Side-chain replacements in a nanobody directed at an SH3 domain-containing protein

The site on this SH3 domain-containing protein from Pseudonocardiaceae consisted mostly of loops, with a few strand residues alongside. It mixed aromatic rings and charged groups with glycine-rich stretches that offered little besides backbone. The chemical problem was to cover the rings while also satisfying the polar groups among them. All structures and binding effects described here came from computational prediction, and none was measured at the bench.

Target sequence: MESSRIFAALGTVAAVLTWVNPPVAVAEPAGKEVPAAAACRQHAHSAKDPFNNGYPSKGSVPVRSAGPYADCRIDGYIDDSTRLHYHCYTTNDHGNTWTWVRVVGENIAGWVWDNNLKGNGSAVRC

Starting nanobody sequence: DVQLVESGGGLVQPGGSLRLSCAASESILILYNIAWYRQGPGEQRELVAVIYFLGGTLYADSVKGRFTISRDNAKNMVYLLMSNLRPEDTAVYYCNRVKGTPWGQGTQVTVSS

The predicted pose of the binder on its target:
Amino acid sequence: MESSRIFAALGTVAAVLTWVNPPVAVAEPAGKEVPAAAACRQHAHSAKDPFNNGYPSKGSVPVRSAGPYADCRIDGYIDDSTRLHYHCYTTNDHGNTWTWVRVVGENIAGWVWDNNLKGNGSAVRC
Amino acid sequence: DVQLVESGGGLVQPGGSLRLSCAASESILILYNIAWYRQGPGEQRELVAVIYFLGGTLYADSVKGRFTISRDNAKNMVYLLMSNLRPEDTAVYYCNRVKGTPWGQGTQVTVSS
């Protein structure tokens, strides 16, 4: 097992905004502004997918224990060698699916966006 | 990206068996969790079985003990062996990556006496 728990390495953001401009938020709901995104908030979760293990699909993937939203504070990062147990997935208010993961053998858990998980996260809704 | 094509459906009597096949367009099925789903008349699509790329399987309660999901990575195939079929197993069956899009055409299974 690698030392792949990276809670201390709060990387600075090396955001490169290429032009292409960041994609403009696309169409708004018919006839009105997109509602203000809900602030970070927790979703229920439990271990419902007992045999589904996987890995992050990228070398530095945020883990957010407070809720399945990009607005939630990042509690740490995991890398593509970190073995995970996928517990269950939820769909947040933006229509994105997130999986509650636990690092195998450690007491580290939280939400990860499914596109950052090999196998596309859990097969089972929370 | 990865295309999955279902086949093997048909008409079968209650108590009968069928094996469905899911052919992948690429030789790298070992990177994906693959599932069979089904949709009966007037129903929503539901998960039937999953085979995980790291090993292991999951079955819906309604099919446990009767259906078996398996794969042959050398042939880029995933299979669903359905045994002891019942009329309520009648549906269009689809294979896909877990929570993947788009959906294929599916393969019809009809169980009738």
């Amino acid at each position: 097992m690698e030392s792949s728990r990276i809670f201390a390495a709060l990387g600075t953001v090396a955001a490169v905004l290429t032009w292409v401009n960041p994609p403009v938020a696309v169409a708004e709901p018919a006839g009105k502004e997109v509602p203000a995104a809900a602030a970070c908030r927790q979703h229920a979760h439990s271990a419902k997918d007992p045999f589904n293990n996987g890995y992050p699909s990228k070398g530095s993937v945020p883990v957010r224990s407070a809720g399945p939203y990009a607005d939630c504070r990042i509690d740490g990062y995991i890398d593509d060698s970190t073995r995970l147990h996928y517990h269950c997935y939820t769909t947040n208010d933006h229509g994105n699916t997130w999986t509650w993961v636990r690092v195998v053998g450690e007491n580290i858990a939280g939400w990860v966006w499914d596109n950052n998980l090999k196998g596309n996260g859990s097969a089972v809704r929370c | 990206d990865v295309q999955l094509v279902e086949s093997g459906g048909g008409l079968v009597q209650p108590g009968g068996s069928l094996r469905l096949s899911c052919a992948a367009s690429e030789s790298i099925l070992i990177l994906y969790n693959i599932a069979w789903y089904r949709q009966g008349p007037g129903e929503q699509r539901e998960l039937v079985a999953v085979i995980y790329f790291l090993g292991g399987t999951l079955y819906a309660d309604s099919v446990k003990g009767r259906f078996t999901i398996s794969r042959d990575n050398a042939k880029n195939m995933v299979y669903l062996l359905m045994s002891n079929l019942r009329p309520e197993d009648t549906a269009v069956y689809y294979c896909n990556r877990v929570k993947g899009t788009p959906w294929g055409q599916g393969t019809q299974v009809t169980v009738s006496s």

Residues were numbered sequentially along each chain, with no antibody numbering scheme. In the starting model, the binder's CDR2 lay across the target loop running from Asp49 to Tyr55. Binder Asn33, in CDR1, hydrogen-bonded to target Asn52, and binder Lys99, in CDR3, formed a salt bridge with target Asp114. Each mutant was made from the best design so far, called the incumbent, and compared with it. All replacements were in the binder.

Mutant 1. The predicted affinity class for Y52N with F53Y, both in CDR2, was improved. Binder Tyr52 had hydrogen-bonded to target Asp49 and rested against target Phe51 and Asn52, whereas the shorter asparagine kept only Phe51. Binder Tyr53 retained the phenylalanine's contacts with target Lys118 and Gly119 and added Phe51. Elsewhere, binder Asn33 gained hydrogen bonds to the backbone of target Gly119 and Gly121, though binder Val98 lost its backbone bond to target Asn120. A better seating against the glycine-rich loop may have outweighed the losses, but neither replacement could be credited alone. Both were carried forward.

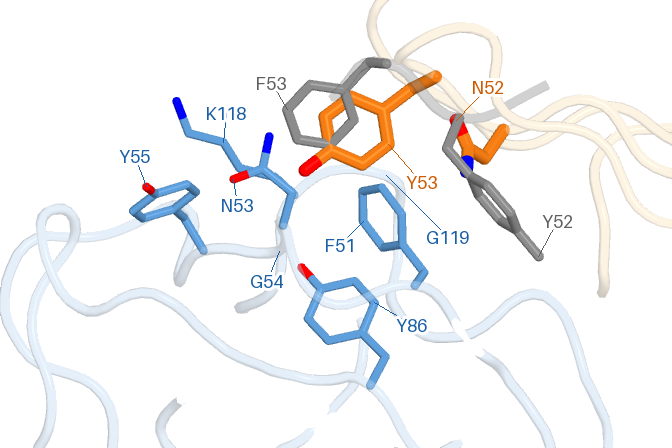
F53Y and Y52N near target Phe51, Asn53, Lys118 and Gly119, with old side chains in gray, new ones in orange and target residues in blue. The close-ups each come from a single predicted structure, whose polar contacts are dashed; only those that persist from model to model count as bonds in the text.

Mutant 2. For the L54N variant, we expected binding to be weaker than the incumbent's. Leu54, in the binder's CDR2, had touched target Phe51 and Asn53, while the asparagine reached only Phe51 and found no hydrogen-bond partner. Binder Asn33 also lost its bonds to the target's glycine backbone. In this setting, nonpolar contact had apparently been given up with no polar return, and the replacement was dropped.

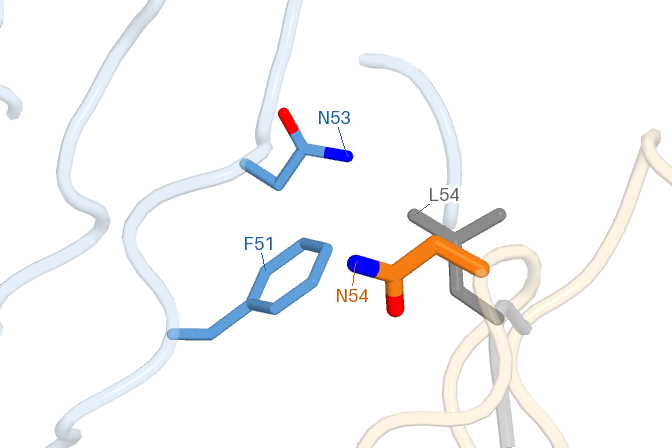
L54N beside target Phe51 and Asn53.

Mutant 3. The combination of L31G, Y32P and Y53H was expected to weaken binding greatly. In the incumbent's CDR1, Leu31 had made a backbone-to-backbone hydrogen bond with target Gly119, and Tyr32 had leaned on target Asn120. The mutant could not be placed reliably on the target, so its contacts were unknown. A flexible glycine next to a rigid proline could have reshaped CDR1, although the smaller ring at binder position 53 might also have contributed.

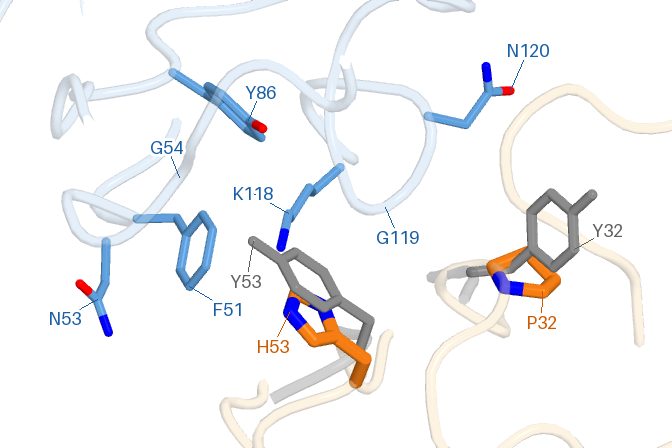
Y53H and Y32P, laid onto the earlier design's pose, near target Phe51, Lys118, Gly119 and Asn120.

Mutant 4. Applied to the incumbent, Y53H with V98W strongly disfavored binding in the prediction. No trustworthy arrangement of the complex emerged. Binder Val98, in CDR3, had sat against target Ala123, where a bulky indole might not fit. Histidine might also have covered target Phe51, Lys118 and Gly119 less well than tyrosine had. The two effects could not be separated.

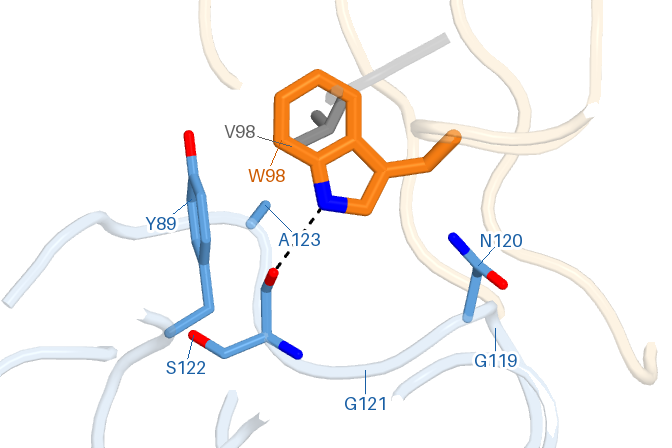
V98W near target Tyr89 and the loop from Gly119 to Ala123.

Mutant 5. For binding to the target, the set L31S, N33T and Y53F was predicted to be detrimental. Binder Ser31 only grazed target Gly119, where the leucine's backbone had made a hydrogen bond. Binder Thr33 touched Gly119 but lost the asparagine's bonds to it and to target Gly121. Binder Phe53 kept the same partners as the tyrosine. The lost CDR1 hydrogen bonds were therefore the likelier cause, and a restored backbone bond from binder Val98 to target Asn120 did not make up the difference.

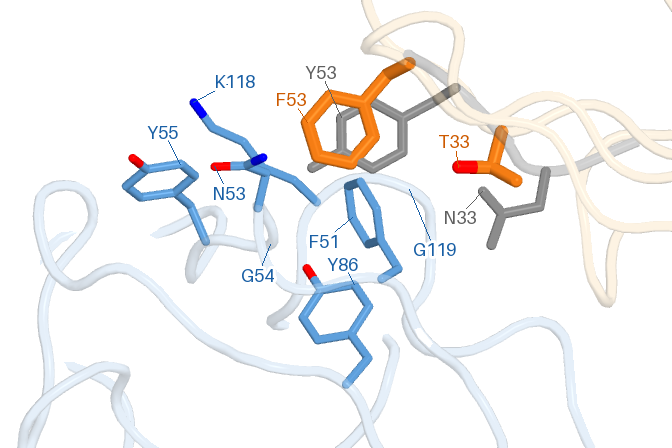
Y53F and N33T near target Phe51, Tyr86, Lys118 and Gly119.

Mutant 6. The predicted affinity class for N33Y was severely compromised. This lone replacement removed the amide that had bonded to the backbone of target Gly119 and Gly121, and it left the binder's placement uncertain. Tyrosine can form hydrogen bonds too, but its hydroxyl lies at the far end of a large ring. We inferred that it was too long to serve a backbone so close by.

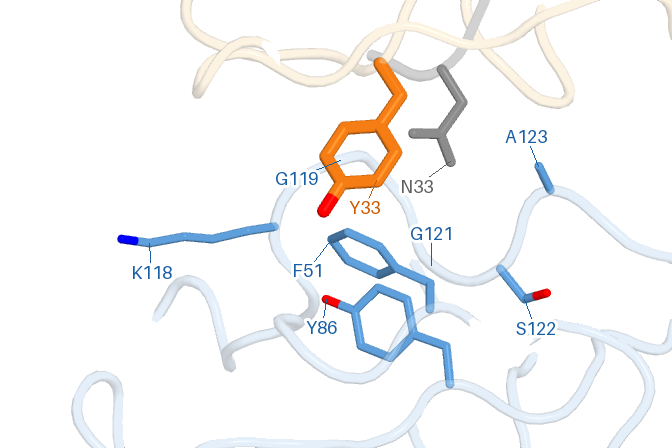
N33Y near target Phe51, Gly119, Gly121 and Ala123.

Mutant 7. For the variant carrying Y53W and V98L, we expected binding to be much weaker than the incumbent's. Binder Trp53 kept target Phe51, Lys118 and Gly119 and also reached Tyr86. Binder Leu98 still met target Ala123, which binder Val50 now touched as well. These contacts did not explain the decline, and they showed that touching more of the target need not improve a prediction.

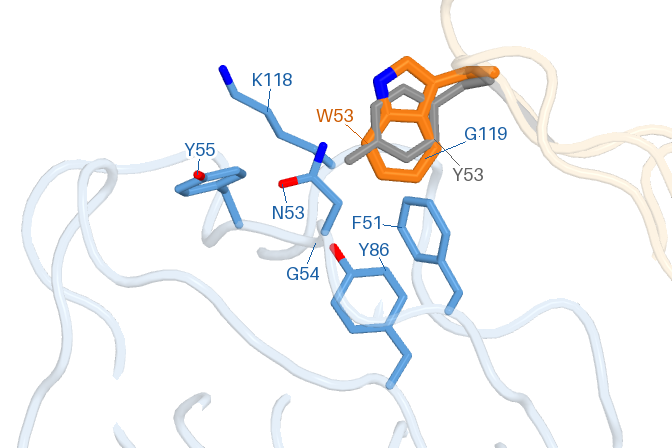
Y53W among target Phe51, Tyr86, Lys118 and Gly119.

Mutant 8. Together, N33F, L54V and V98R were expected to weaken binding sharply. The model gave no dependable complex. Phenylalanine at binder position 33 had no polar group for the target's glycine backbone, and valine shortened the reach of binder position 54 toward target Phe51 and Asn53. Arginine put a long, charged chain where binder Val98 had met the methyl group of target Ala123. Any of these could have been responsible.

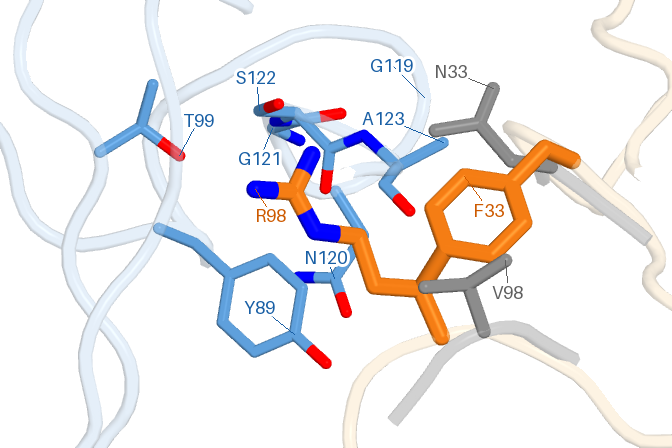
N33F and V98R, laid onto the earlier design's pose, near target Tyr89 and the loop from Gly119 to Ala123.

Mutant 9. Applied to the incumbent, N33F, Y53T and K99V heavily disfavored modelled binding. Binder Lys99 had run along target Tyr89 and Thr97, paired with Asp114, and hydrogen-bonded to the backbone of Asn120 and Ser122. Valine had neither the length nor the charge for that role. The mutant also lacked the binder's amide at position 33 and its ring at 53, so its unresolved docking could not be traced to one loss.

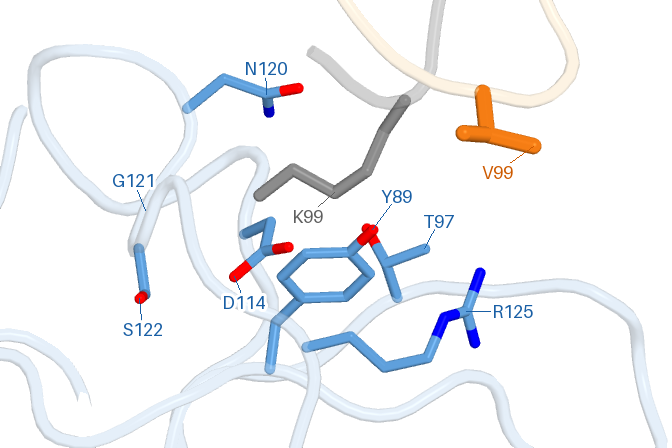
K99V, laid onto the earlier design's pose, near target Tyr89, Thr97, Asp114, Asn120 and Ser122.

Mutant 10. For binding to the target, the set Y32V, V50Y and L54S was computed to be highly detrimental. It yielded no credible binding geometry. Two replacements shrank binder side chains that had touched the target, Tyr32 at Asn120 and Leu54 at Phe51 and Asn53. The third put a large ring at binder position 50 in CDR2, where valine had only brushed target Ala123. Lost coverage and new crowding were both plausible.

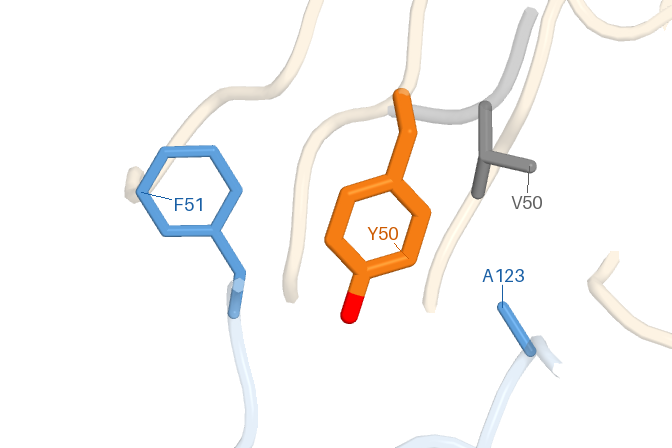
V50Y near target Phe51 and Ala123.

Mutant 11. The predicted affinity class for V50I, Y53R and K99G was badly compromised. Again the binder's position was left in doubt. Isoleucine was a conservative change, but glycine removed the whole side chain that had paired with target Asp114. Arginine at binder position 53 also brought a positive charge near target Lys118. These two were the more natural suspects, though neither was tested alone.

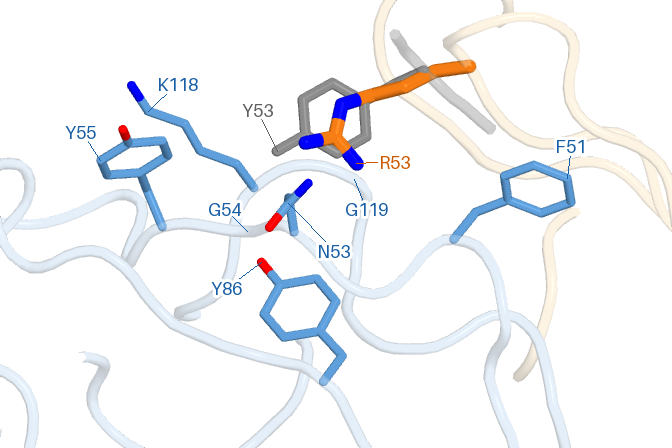
Y53R near target Phe51, Tyr86, Lys118 and Gly119.

Mutant 12. For the variant with L54G, L58F and K99R, we expected binding to be far weaker than the incumbent's. No reliable complex was obtained. Glycine stripped binder position 54 of its side chain, and phenylalanine enlarged binder position 58, where leucine had rested on target Pro50. Arginine preserved the charge of binder Lys99, but its broad guanidinium might not have suited the space between target Asp114 and the nearby backbone. The accompanying replacements left that question open.

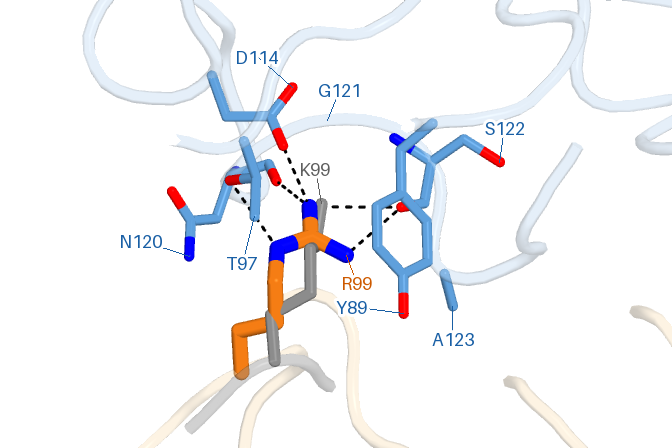
K99R near target Tyr89, Thr97, Asp114, Asn120 and Ser122.

Mutant 13. The combination of L31M, N33I and L58G was expected to weaken binding substantially. The prediction could not settle where this mutant sat. Methionine could in principle have kept the backbone bond made by binder Leu31. However, the side chain of binder Ile33 could not hydrogen-bond to the target's glycines, and binder Gly58 had nothing to lay against target Pro50. The result was consistent with a need for polarity at position 33, without proving it.

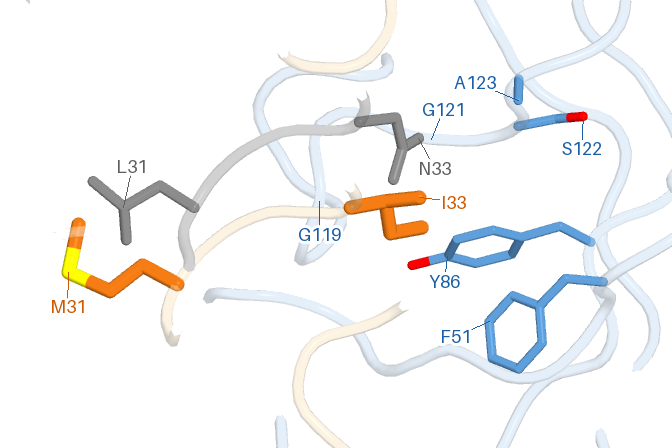
N33I and L31M near target Phe51, Gly119, Gly121 and Ala123.

Mutant 14. Applied to the incumbent, L29V, N33H and N52Y favored binding in the prediction. Binder position 29, in CDR1, made no persistent target contact with either side chain. Binder His33 kept the hydrogen bond to the backbone of target Gly121 and lay against Gly119 and Phe51. Its compact, polar ring seemed able to serve both backbone and aromatic surface, where the longer tyrosine had fared poorly. Restoring binder Tyr52 recovered the hydrogen bond to target Asp49, while binder Leu54 lost touch with target Phe51. The credit could not be divided, and all three replacements entered the incumbent.

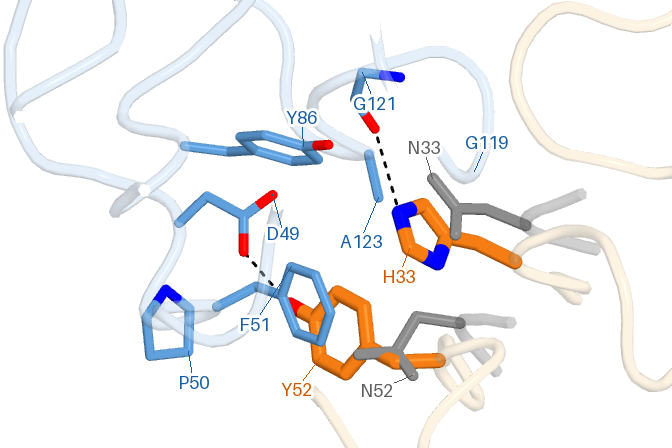
N33H and N52Y near target Asp49, Phe51, Gly119 and Gly121.

Mutant 15. For binding to the target, G55F was predicted to be roughly neutral. Binder Gly55, in CDR2, had only skimmed target Phe51, and the new ring settled against target Asn53. A phenyl group next to a polar loop residue apparently offered little net gain, so the incumbent kept its glycine.

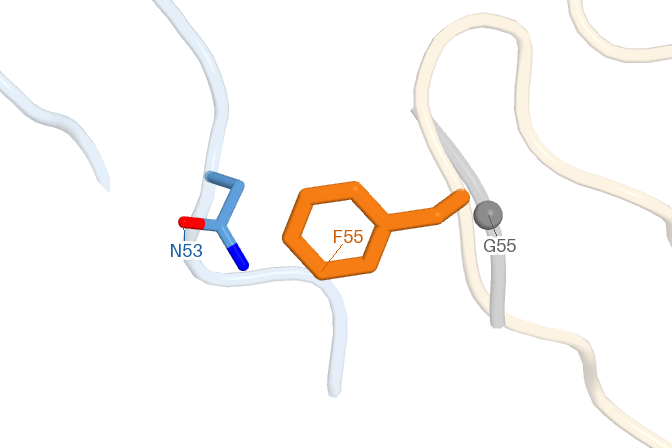
G55F beside target Asn53.

Mutant 16. The predicted affinity class for L54N, made this time in the newer incumbent, was improved. Here binder Leu54 had touched only target Asn53. The asparagine hydrogen-bonded to that residue's backbone and regained contact with target Phe51. In mutant 2, the same replacement had cost a contact and formed no such bond. The intervening replacements had presumably positioned CDR2 so that the amide could reach a partner. Asn54 was carried forward.

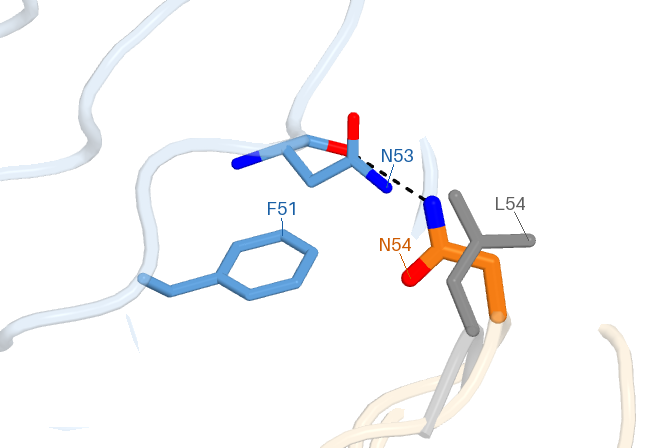
L54N next to target Phe51 and Asn53.

Mutant 17. For the N54H variant, we expected binding to be much weaker than the incumbent's. Binder His54 touched target Phe51 and Asn53 but lost the asparagine's hydrogen bond to the Asn53 backbone. Binder Tyr53 bonded to that backbone instead, without rescuing the prediction. The amide's geometry probably mattered, although this exchange of contacts did not fully explain so large a drop.

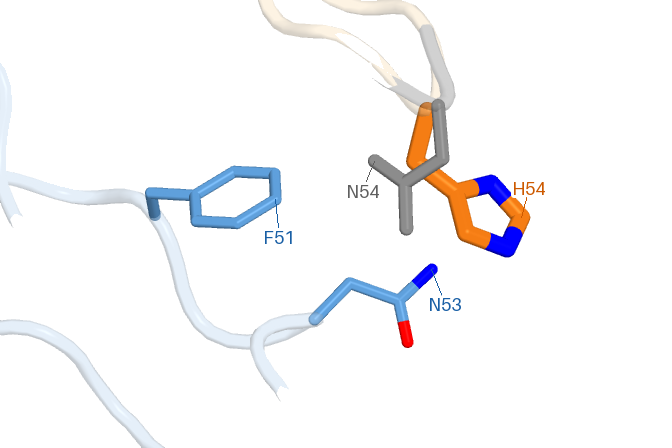
N54H beside target Phe51 and Asn53.

The best design overall was mutant 16, which differed from the start by L29V, N33H, F53Y and L54N. Its predicted binding was far better than the starting nanobody's, and its interface was modelled with confidence.

Final nanobody sequence: DVQLVESGGGLVQPGGSLRLSCAASESIVILYHIAWYRQGPGEQRELVAVIYYNGGTLYADSVKGRFTISRDNAKNMVYLLMSNLRPEDTAVYYCNRVKGTPWGQGTQVTVSS

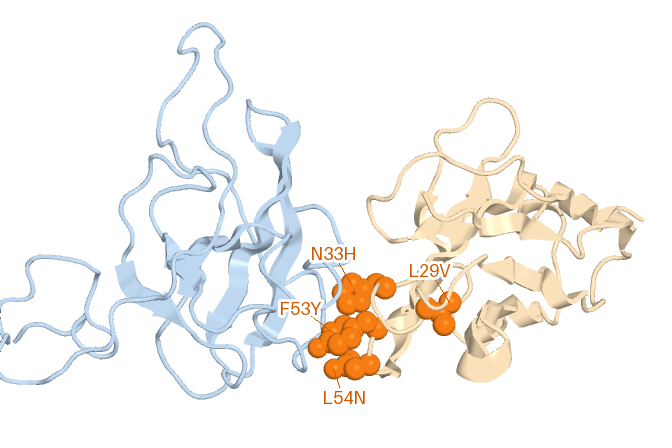
The whole final complex, with the target in pale blue, the binder in pale orange and the side chains that differ from the start as orange spheres.

The predictions favored a binder that gathered side chains around target Phe51 while hydrogen-bonding to the exposed loop backbone. Binder position 33 did best with a compact polar residue, histidine or asparagine, within reach of target Gly121. In CDR2, the favored design used Tyr52 to bond to target Asp49 and Tyr53 to span target Phe51, Lys118 and Gly119. Asparagine was preferred at binder position 54 only when it could reach the backbone of target Asn53. Binder Lys99 supplied a long, positive side chain for target Asp114 and the backbone of Asn120 and Ser122. Around these, binder Tyr32 covered target Asn120, Val50 and Val98 met target Ala123, and Leu58 met target Pro50.

The clearest replacements to avoid were tyrosine at binder position 33 and histidine at 54, each strongly disfavored on its own, while a phenyl ring at 55 added no predicted benefit. Nonpolar residues at 33, larger ones at 98, anything but tyrosine or phenylalanine at 53, and any substitute for Lys99 also fared badly, though only in combinations, which made those warnings less certain.